Substitutions in a minibinder against a bacterial methyltransferase domain protein

The target is a bacterial methyltransferase type 11 domain-containing protein. Its site combines exposed strands, a nonpolar loop and one face of a helix, with several arginines around the hydrophobic surface.

Target sequence: MSGGKHLEPPPWLYARMARGSLMRLIYRRFIHDLAESLPPGTRLLDVGAGPGYLLGYLGRVRPDLSLWGLDFSHDMIRRARQRAMAPQAAPRWLVADACLLPFPSGVFGQVVATFSFHIWPCPVAGLQELRRVLAPGGRAWVYELCREASCRDLKAFARETGLPYPLVYLGYQTVRRQHALPAAAFAHFLRQAAGSYTYETYETLRPVHHIFWRAELQRV

Starting binder, 65 residues: MKVSKIKYELKDNEIDFKLDNGQKVTLIFKSKKEAKKFLKKFESEKKFDPKSFLDQIDLFYAEKE

Modelled complex:
Amino acid sequence: MSGGKHLEPPPWLYARMARGSLMRLIYRRFIHDLAESLPPGTRLLDVGAGPGYLLGYLGRVRPDLSLWGLDFSHDMIRRARQRAMAPQAAPRWLVADACLLPFPSGVFGQVVATFSFHIWPCPVAGLQELRRVLAPGGRAWVYELCREASCRDLKAFARETGLPYPLVYLGYQTVRRQHALPAAAFAHFLRQAAGSYTYETYETLRPVHHIFWRAELQRV
Amino acid sequence: MKVSKIKYELKDNEIDFKLDNGQKVTLIFKSKKEAKKFLKKFESEKKFDPKSFLDQIDLFYAEKE
Repeated sequence: MSGGKHLEPPPWLYARMARGSLMRLIYRRFIHDLAESLPPGTRLLDVGAGPGYLLGYLGRVRPDLSLWGLDFSHDMIRRARQRAMAPQAAPRWLVADACLLPFPSGVFGQVVATFSFHIWPCPVAGLQELRRVLAPGGRAWVYELCREASCRDLKAFARETGLPYPLVYLGYQTVRRQHALPAAAFAHFLRQAAGSYTYETYETLRPVHHIFWRAELQRV
Repeated sequence: MKVSKIKYELKDNEIDFKLDNGQKVTLIFKSKKEAKKFLKKFESEKKFDPKSFLDQIDLFYAEKE
């Protein structure tokens, strides 16, 4: 530690704290977008729900929603089940494969997949299942990290989140190869799924610019 | 979804379901007692129906409000 201009936690503790703070800021934006746009009583599926942060927060601000969380990892769903929540806000948790969803056709008004699509073993089959379970007029939102964020984008993200830029840079470089998906690759999978989707990709999420994208799929 | 058979196994607080179309789903409950309560309701169904399965999950969680 050469200069020591700042008192910093150990790297392992700092990475843990920063990851938690980053995820809360990101989920706040997703929750705002969802809560503002969803009709009362909407049935929503989160594919790749992980430990349930998104649905936990969404259920608190929109207790009228019917929330369903799905992940292929038993450990993630066990953690999701252990979260403290108001009873009427509690999501329904399932361990299942995104490529063969355990739901009838046409039952969800909204599907979301946050930072999970890039790891699905069968992305084309998964997209076909998203379409199948959506009600007519329903929509799916897929969120992913941009694979090619510029230094300007990363600096803007650091400013907006209050995180140190070197940590943002290192964190991004660590995850981008394995956990980011180019929007063009997603569009390619969508064309292979041969669905009649209305498709729109959003590259900017306030407070961040070009570090995340969102695809909106509308079931016609 | 076309399913004519379903197999299941209770493992403590978890129930593994296997459908003959290759679909797998696991339900994880807070306790073995909760899992047995759900399974009792599930077993009262004469045949698998994806809508009924979804409704039974919804009903079970609504009762815990």

All structures and binding outcomes here are computed rather than measured, so they may be mistaken.

At the start, the binder's third strand lies against target Leu94 and Val95, while its second helix covers target Trp68, Arg92 and the loop around Pro104. Each round begins from the best design so far.

1. Binder Ile28→Leu with Lys30→Gln is predicted to impair binding. On the third strand, Ile28 rests against target Ile77, Arg78 and Val95, and its backbone hydrogen-bonds to Arg81. Leucine keeps only Ile77 and Arg78, while loop position 30 grazes Arg81 either way. A poorer fit at 28 may outweigh a new hydrogen bond from binder Glu14 to target His74, though neither substitution is tested alone.

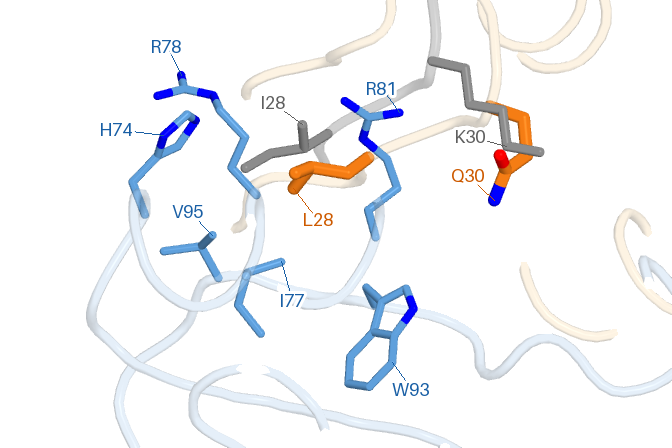
Ile28→Leu and Lys30→Gln near target Ile77, Arg78, Arg81 and Val95, with old side chains gray, new ones orange and target residues blue. Throughout, dashed lines are the polar contacts of just the one model drawn; the text goes by what most predictions agree on, which may be fewer bonds.

2. With Tyr61→Asn in the binder's second helix, computed binding goes down. Tyrosine lies against target Arg81 and Arg92 and hydrogen-bonds to Arg81. Asparagine cannot be placed reliably, but is probably too short to span these arginines.

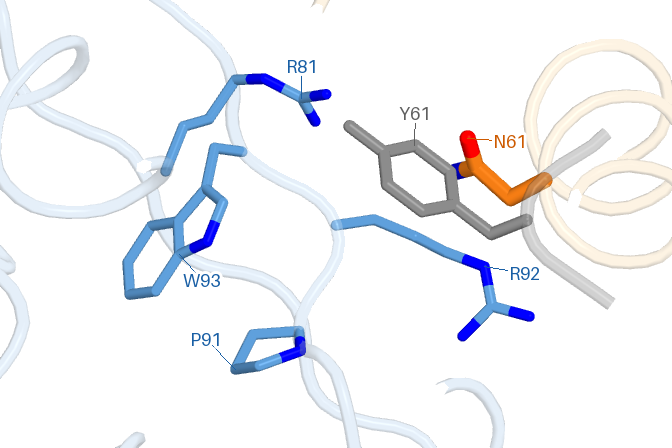
Tyr61→Asn beside target Arg81 and Arg92.

3. The pair Thr26→Trp and Tyr61→Gln is far inferior by the score. Binder Thr26 touches target His74 and pairs backbone to backbone with Val95. The variant's geometry is uncertain. Replacing a small, strand-favoring residue with a bulky indole could disturb that pairing, and losing the ring at 61 may add to the cost.

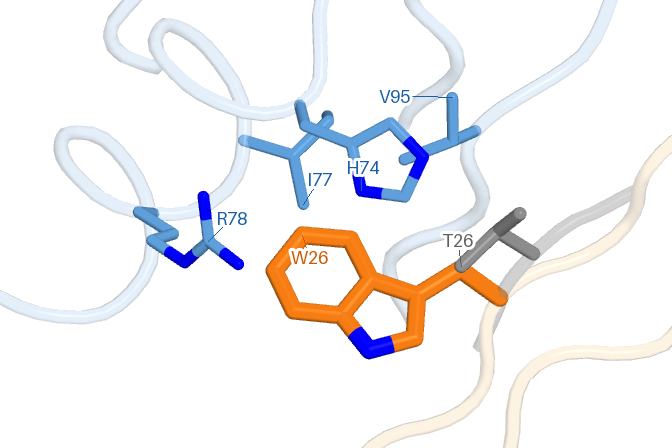
Thr26→Trp near target His74 and Val95.

4. Together, Val25→Ile and Asp58→Ile underperform in silico. Binder Val25 sits against target Leu94 and Pro102, while Asp58, on the second helix, touches target Trp68 and forms salt bridges with Arg43 and Arg92. Isoleucine cannot make those bridges and might crowd position 25, but no dependable pose distinguishes these explanations.

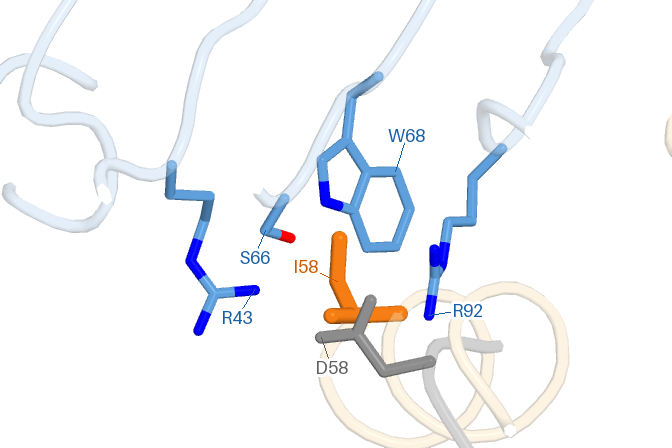
Asp58→Ile laid onto the earlier design's pose, near target Arg43, Trp68 and Arg92.

5. Predicted binding is reduced by Tyr61→Trp. The binder keeps an aromatic ring here, though its contacts are unresolved. Since asparagine also falls short, tyrosine's particular size and hydroxyl may suit target Arg81 and Arg92.

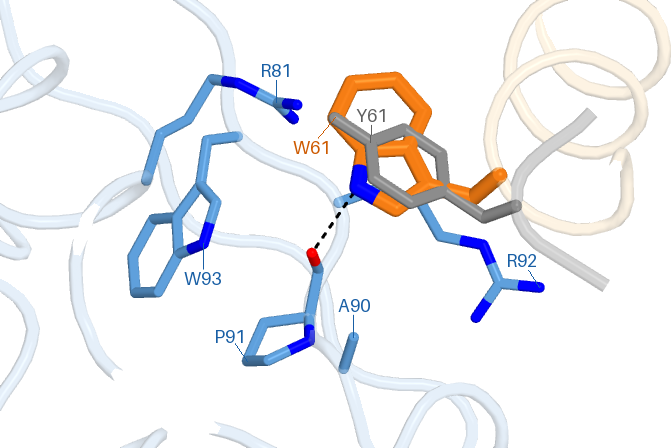
Tyr61→Trp with target Arg81, Arg92 and Trp93.

6. Met1→Leu leaves predicted binding essentially unchanged. The binder's terminal methionine only brushes target Phe103 and Arg132, and leucine makes no lasting contact, which suggests a peripheral position. The substitution is not kept.

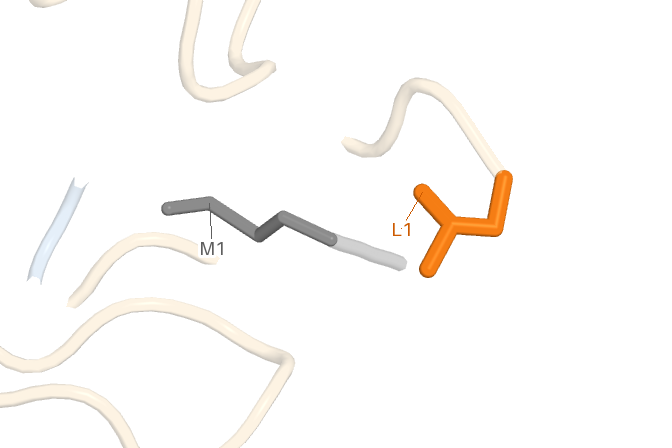
Met1→Leu with the old binder laid onto the new pose and no target residue close enough to draw.

7. Combining Asp58→Arg with Ala62→Phe lowers computed binding. Arginine puts a positive charge where aspartate pairs with target Arg43 and Arg92, and phenylalanine adds bulk where alanine scarcely reaches Arg92. Repulsion and crowding are both plausible, although the new contacts are uncertain.

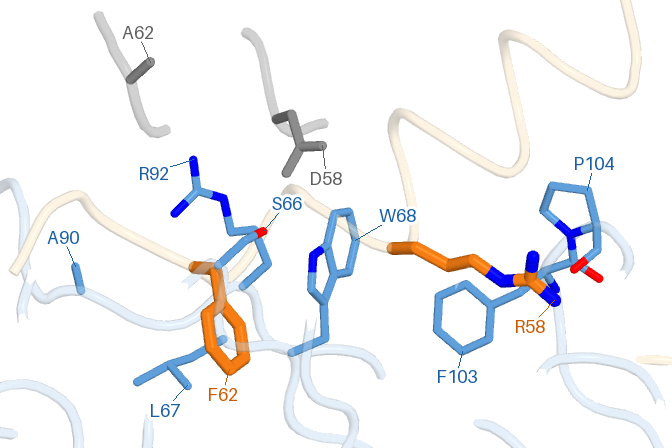
Asp58→Arg and Ala62→Phe laid onto the earlier design's pose, near target Trp68, Ala90 and Arg92.

8. Glu14→Leu, on the binder's second strand, is inferior by the score. Glutamate forms a salt bridge with target Arg78. Leucine has no well-defined placement and cannot pair with that charge, which likely explains the decline. The starting binder remains the best design so far.

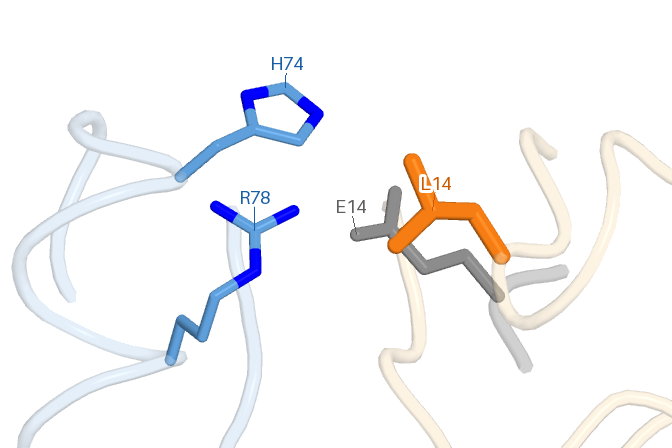
Glu14→Leu beside target His74 and Arg78.

9. Leu54→Phe, on the binder's second helix, is predicted to improve binding. Phenylalanine keeps leucine's contacts with target Trp68, Phe103, Pro104 and Val107, and also reaches Arg43. The larger, flat ring seems to fill this partly aromatic patch more fully. Binder Thr26 also gains a hydrogen bond to target His74. Phe54 is carried forward.

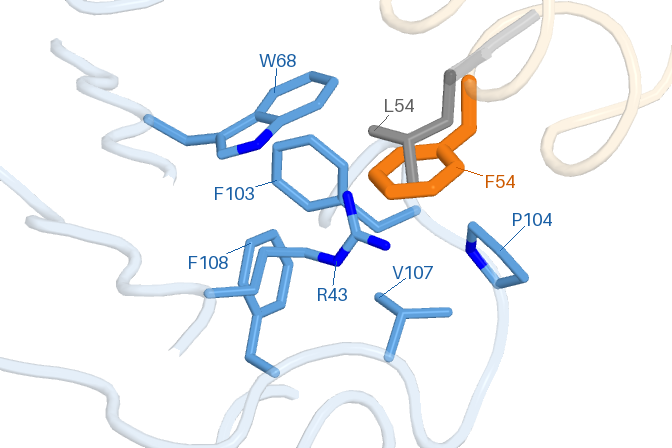
Leu54→Phe among target Arg43, Trp68, Phe103, Pro104 and Val107.

10. Computed binding goes down sharply with Phe54→Asp, and the variant has no reliable pose. Aspartate gives up the ring's packing around target Trp68 and Phe103, and burying a carboxylate there is probably costly, even with Arg43 nearby.

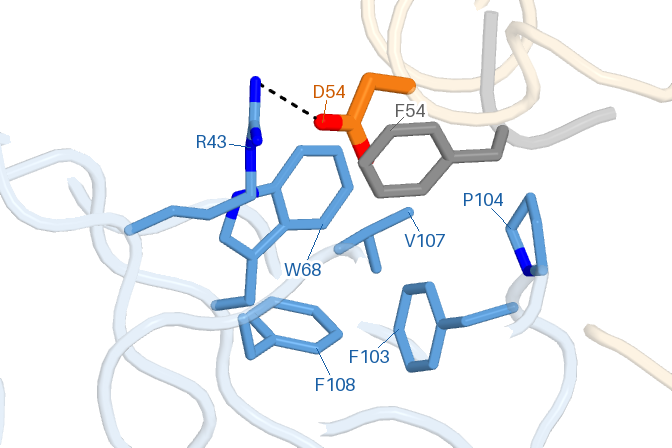
Phe54→Asp among target Arg43, Trp68, Phe103 and Val107.

11. Asp58→Trp plus Tyr61→Glu underperforms by a wide margin in silico. The binder loses the acid that pairs with target Arg43 and Arg92, along with the ring that leans on Arg92. An acid at 61 apparently does not compensate, but neither new residue is placed with confidence, and their effects cannot be separated.

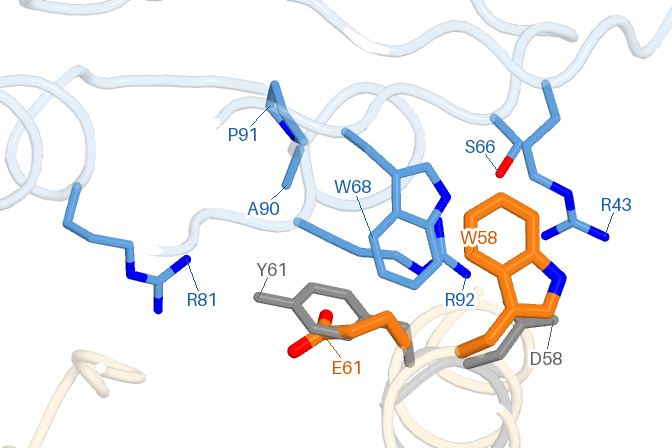
Asp58→Trp and Tyr61→Glu laid onto the earlier design's pose, near target Arg43, Trp68, Arg81 and Arg92.

12. With Ile57→Trp, predicted binding is greatly reduced. This isoleucine on the binder's second helix fits against target Trp68 and Arg92. Tryptophan's placement is unresolved, but it may simply be too large for the space.

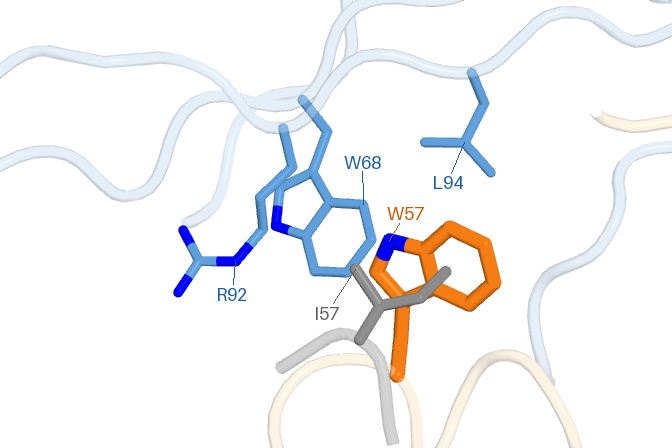
Ile57→Trp laid onto the earlier design's pose, near target Trp68, Arg92 and Leu94.

13. Glu14→Trp with Ile57→Leu is far inferior by the score. Binder position 14 trades its salt bridge with target Arg78 for contact with His74, while position 57 keeps Trp68 but shifts from Arg92 to Leu94. Binder Ile28 also reaches target His74, and binder Tyr61 hydrogen-bonds to the target Trp93 backbone. These gains seem not to repay the lost arginine contacts, consistent with round 8.

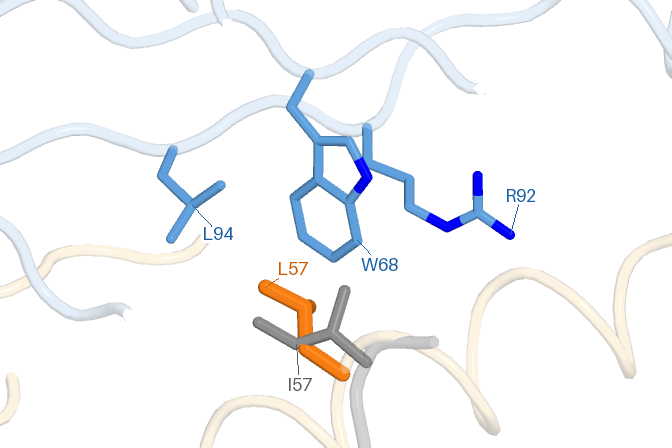
Ile57→Leu beside target Trp68, Arg92 and Leu94.

14. Phe29→Gln and Lys51→Val together are predicted to impair binding severely. Binder loop position 29 still only skims target Arg81, and helix position 51 still meets Pro104, although binder Gln23 loses contact with target Pro102. These small differences do not explain so large a decline.

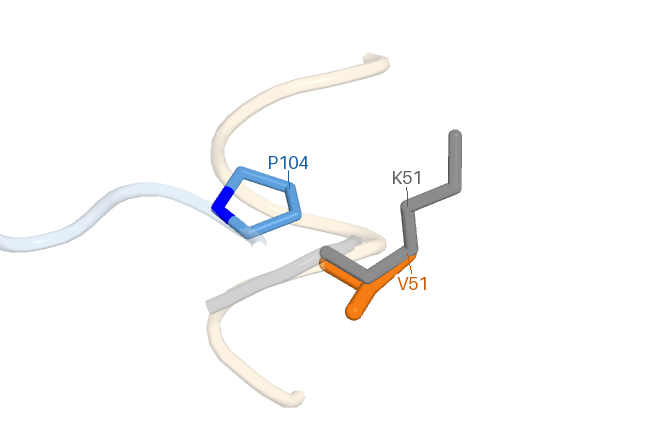
Lys51→Val next to target Pro104.

15. Phe29→Met with Asp58→Asn outperforms the best design so far in silico. Binder Met29 makes a backbone hydrogen bond to target Arg81, while Asn58 stays against Trp68 but loses the salt bridges. Binder Ile28 gives up its Arg78 contact and Arg81 hydrogen bond, and pairs with the target Trp93 backbone. Binder Val25 and Pro50 gain target Ala96 and Pro102, respectively. Better strand pairing may offset the lost charge, though neither substitution can be credited alone. Both are kept.

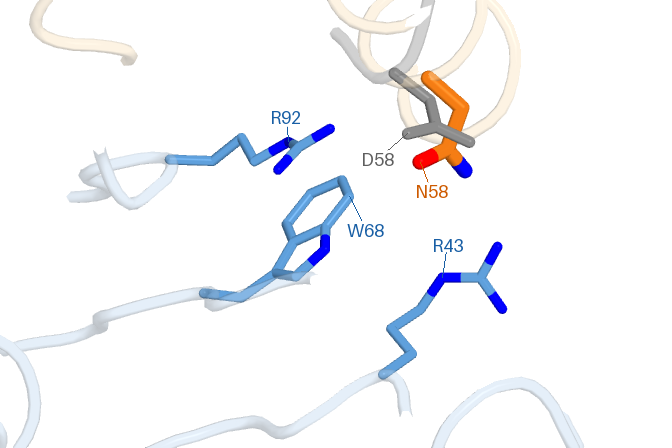
Asp58→Asn near target Arg43, Trp68 and Arg92.

16. With Met29→Leu and Asn58→Glu, computed binding goes up. Binder Leu29 loses the backbone hydrogen bond and only grazes target Arg81. Glu58 restores the salt bridges to target Arg43 and Arg92 while still touching Trp68. Recovered charge pairing is a plausible reason, but the effect of position 29 is not isolated. Both are carried forward.

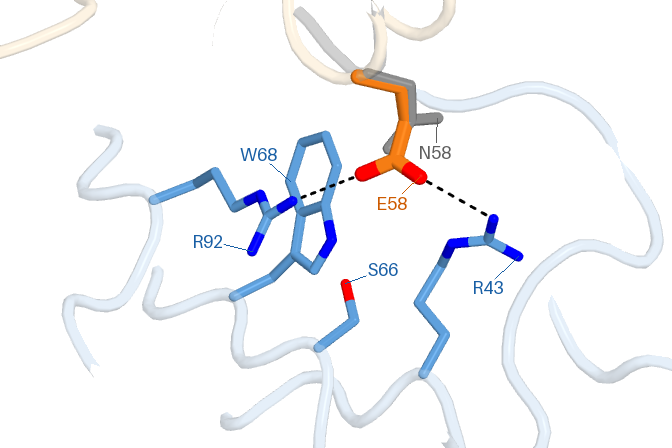
Asn58→Glu near target Arg43, Trp68 and Arg92.

The best design overall comes from round 16 and is far superior to the start by the score, with a confidently predicted interface. Its net substitutions are Phe29→Leu, Leu54→Phe and Asp58→Glu.

Final sequence: MKVSKIKYELKDNEIDFKLDNGQKVTLILKSKKEAKKFLKKFESEKKFDPKSFFDQIELFYAEKE

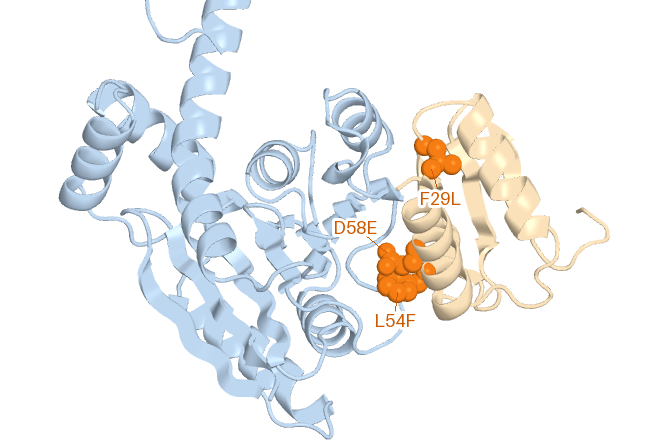
The whole final complex, with the target pale blue, the binder pale orange and side chains that differ from the start as orange spheres.

The predictions favor a binder that pairs a strand with the target and covers the neighboring hydrophobic patch with a helix. On the strand, binder Thr26 and Ile28 bond to the backbones of target Val95 and Trp93, while binder Val25 and Leu27 cover target Leu94. On the helix, the clearest preference is for phenylalanine at 54, against target Trp68 and Phe103. Isoleucine at 57 and tyrosine at 61 lie against target Arg92, and binder Pro50, Lys51 and Phe53 meet the nonpolar loop.

Around this core, the predictions favor glutamate at 14 for target Arg78 and at 58 for Arg43 and Arg92, although neutral Asn58 is tolerated alongside Met29. Position 29 is nonpolar in every retained design. The predictions argue against aspartate at 54, tryptophan at 57, removing the acid at 14 and replacing Tyr61. On evidence from paired substitutions only, they also disfavor bulk at 26 and hydrophobic or positive side chains at 58.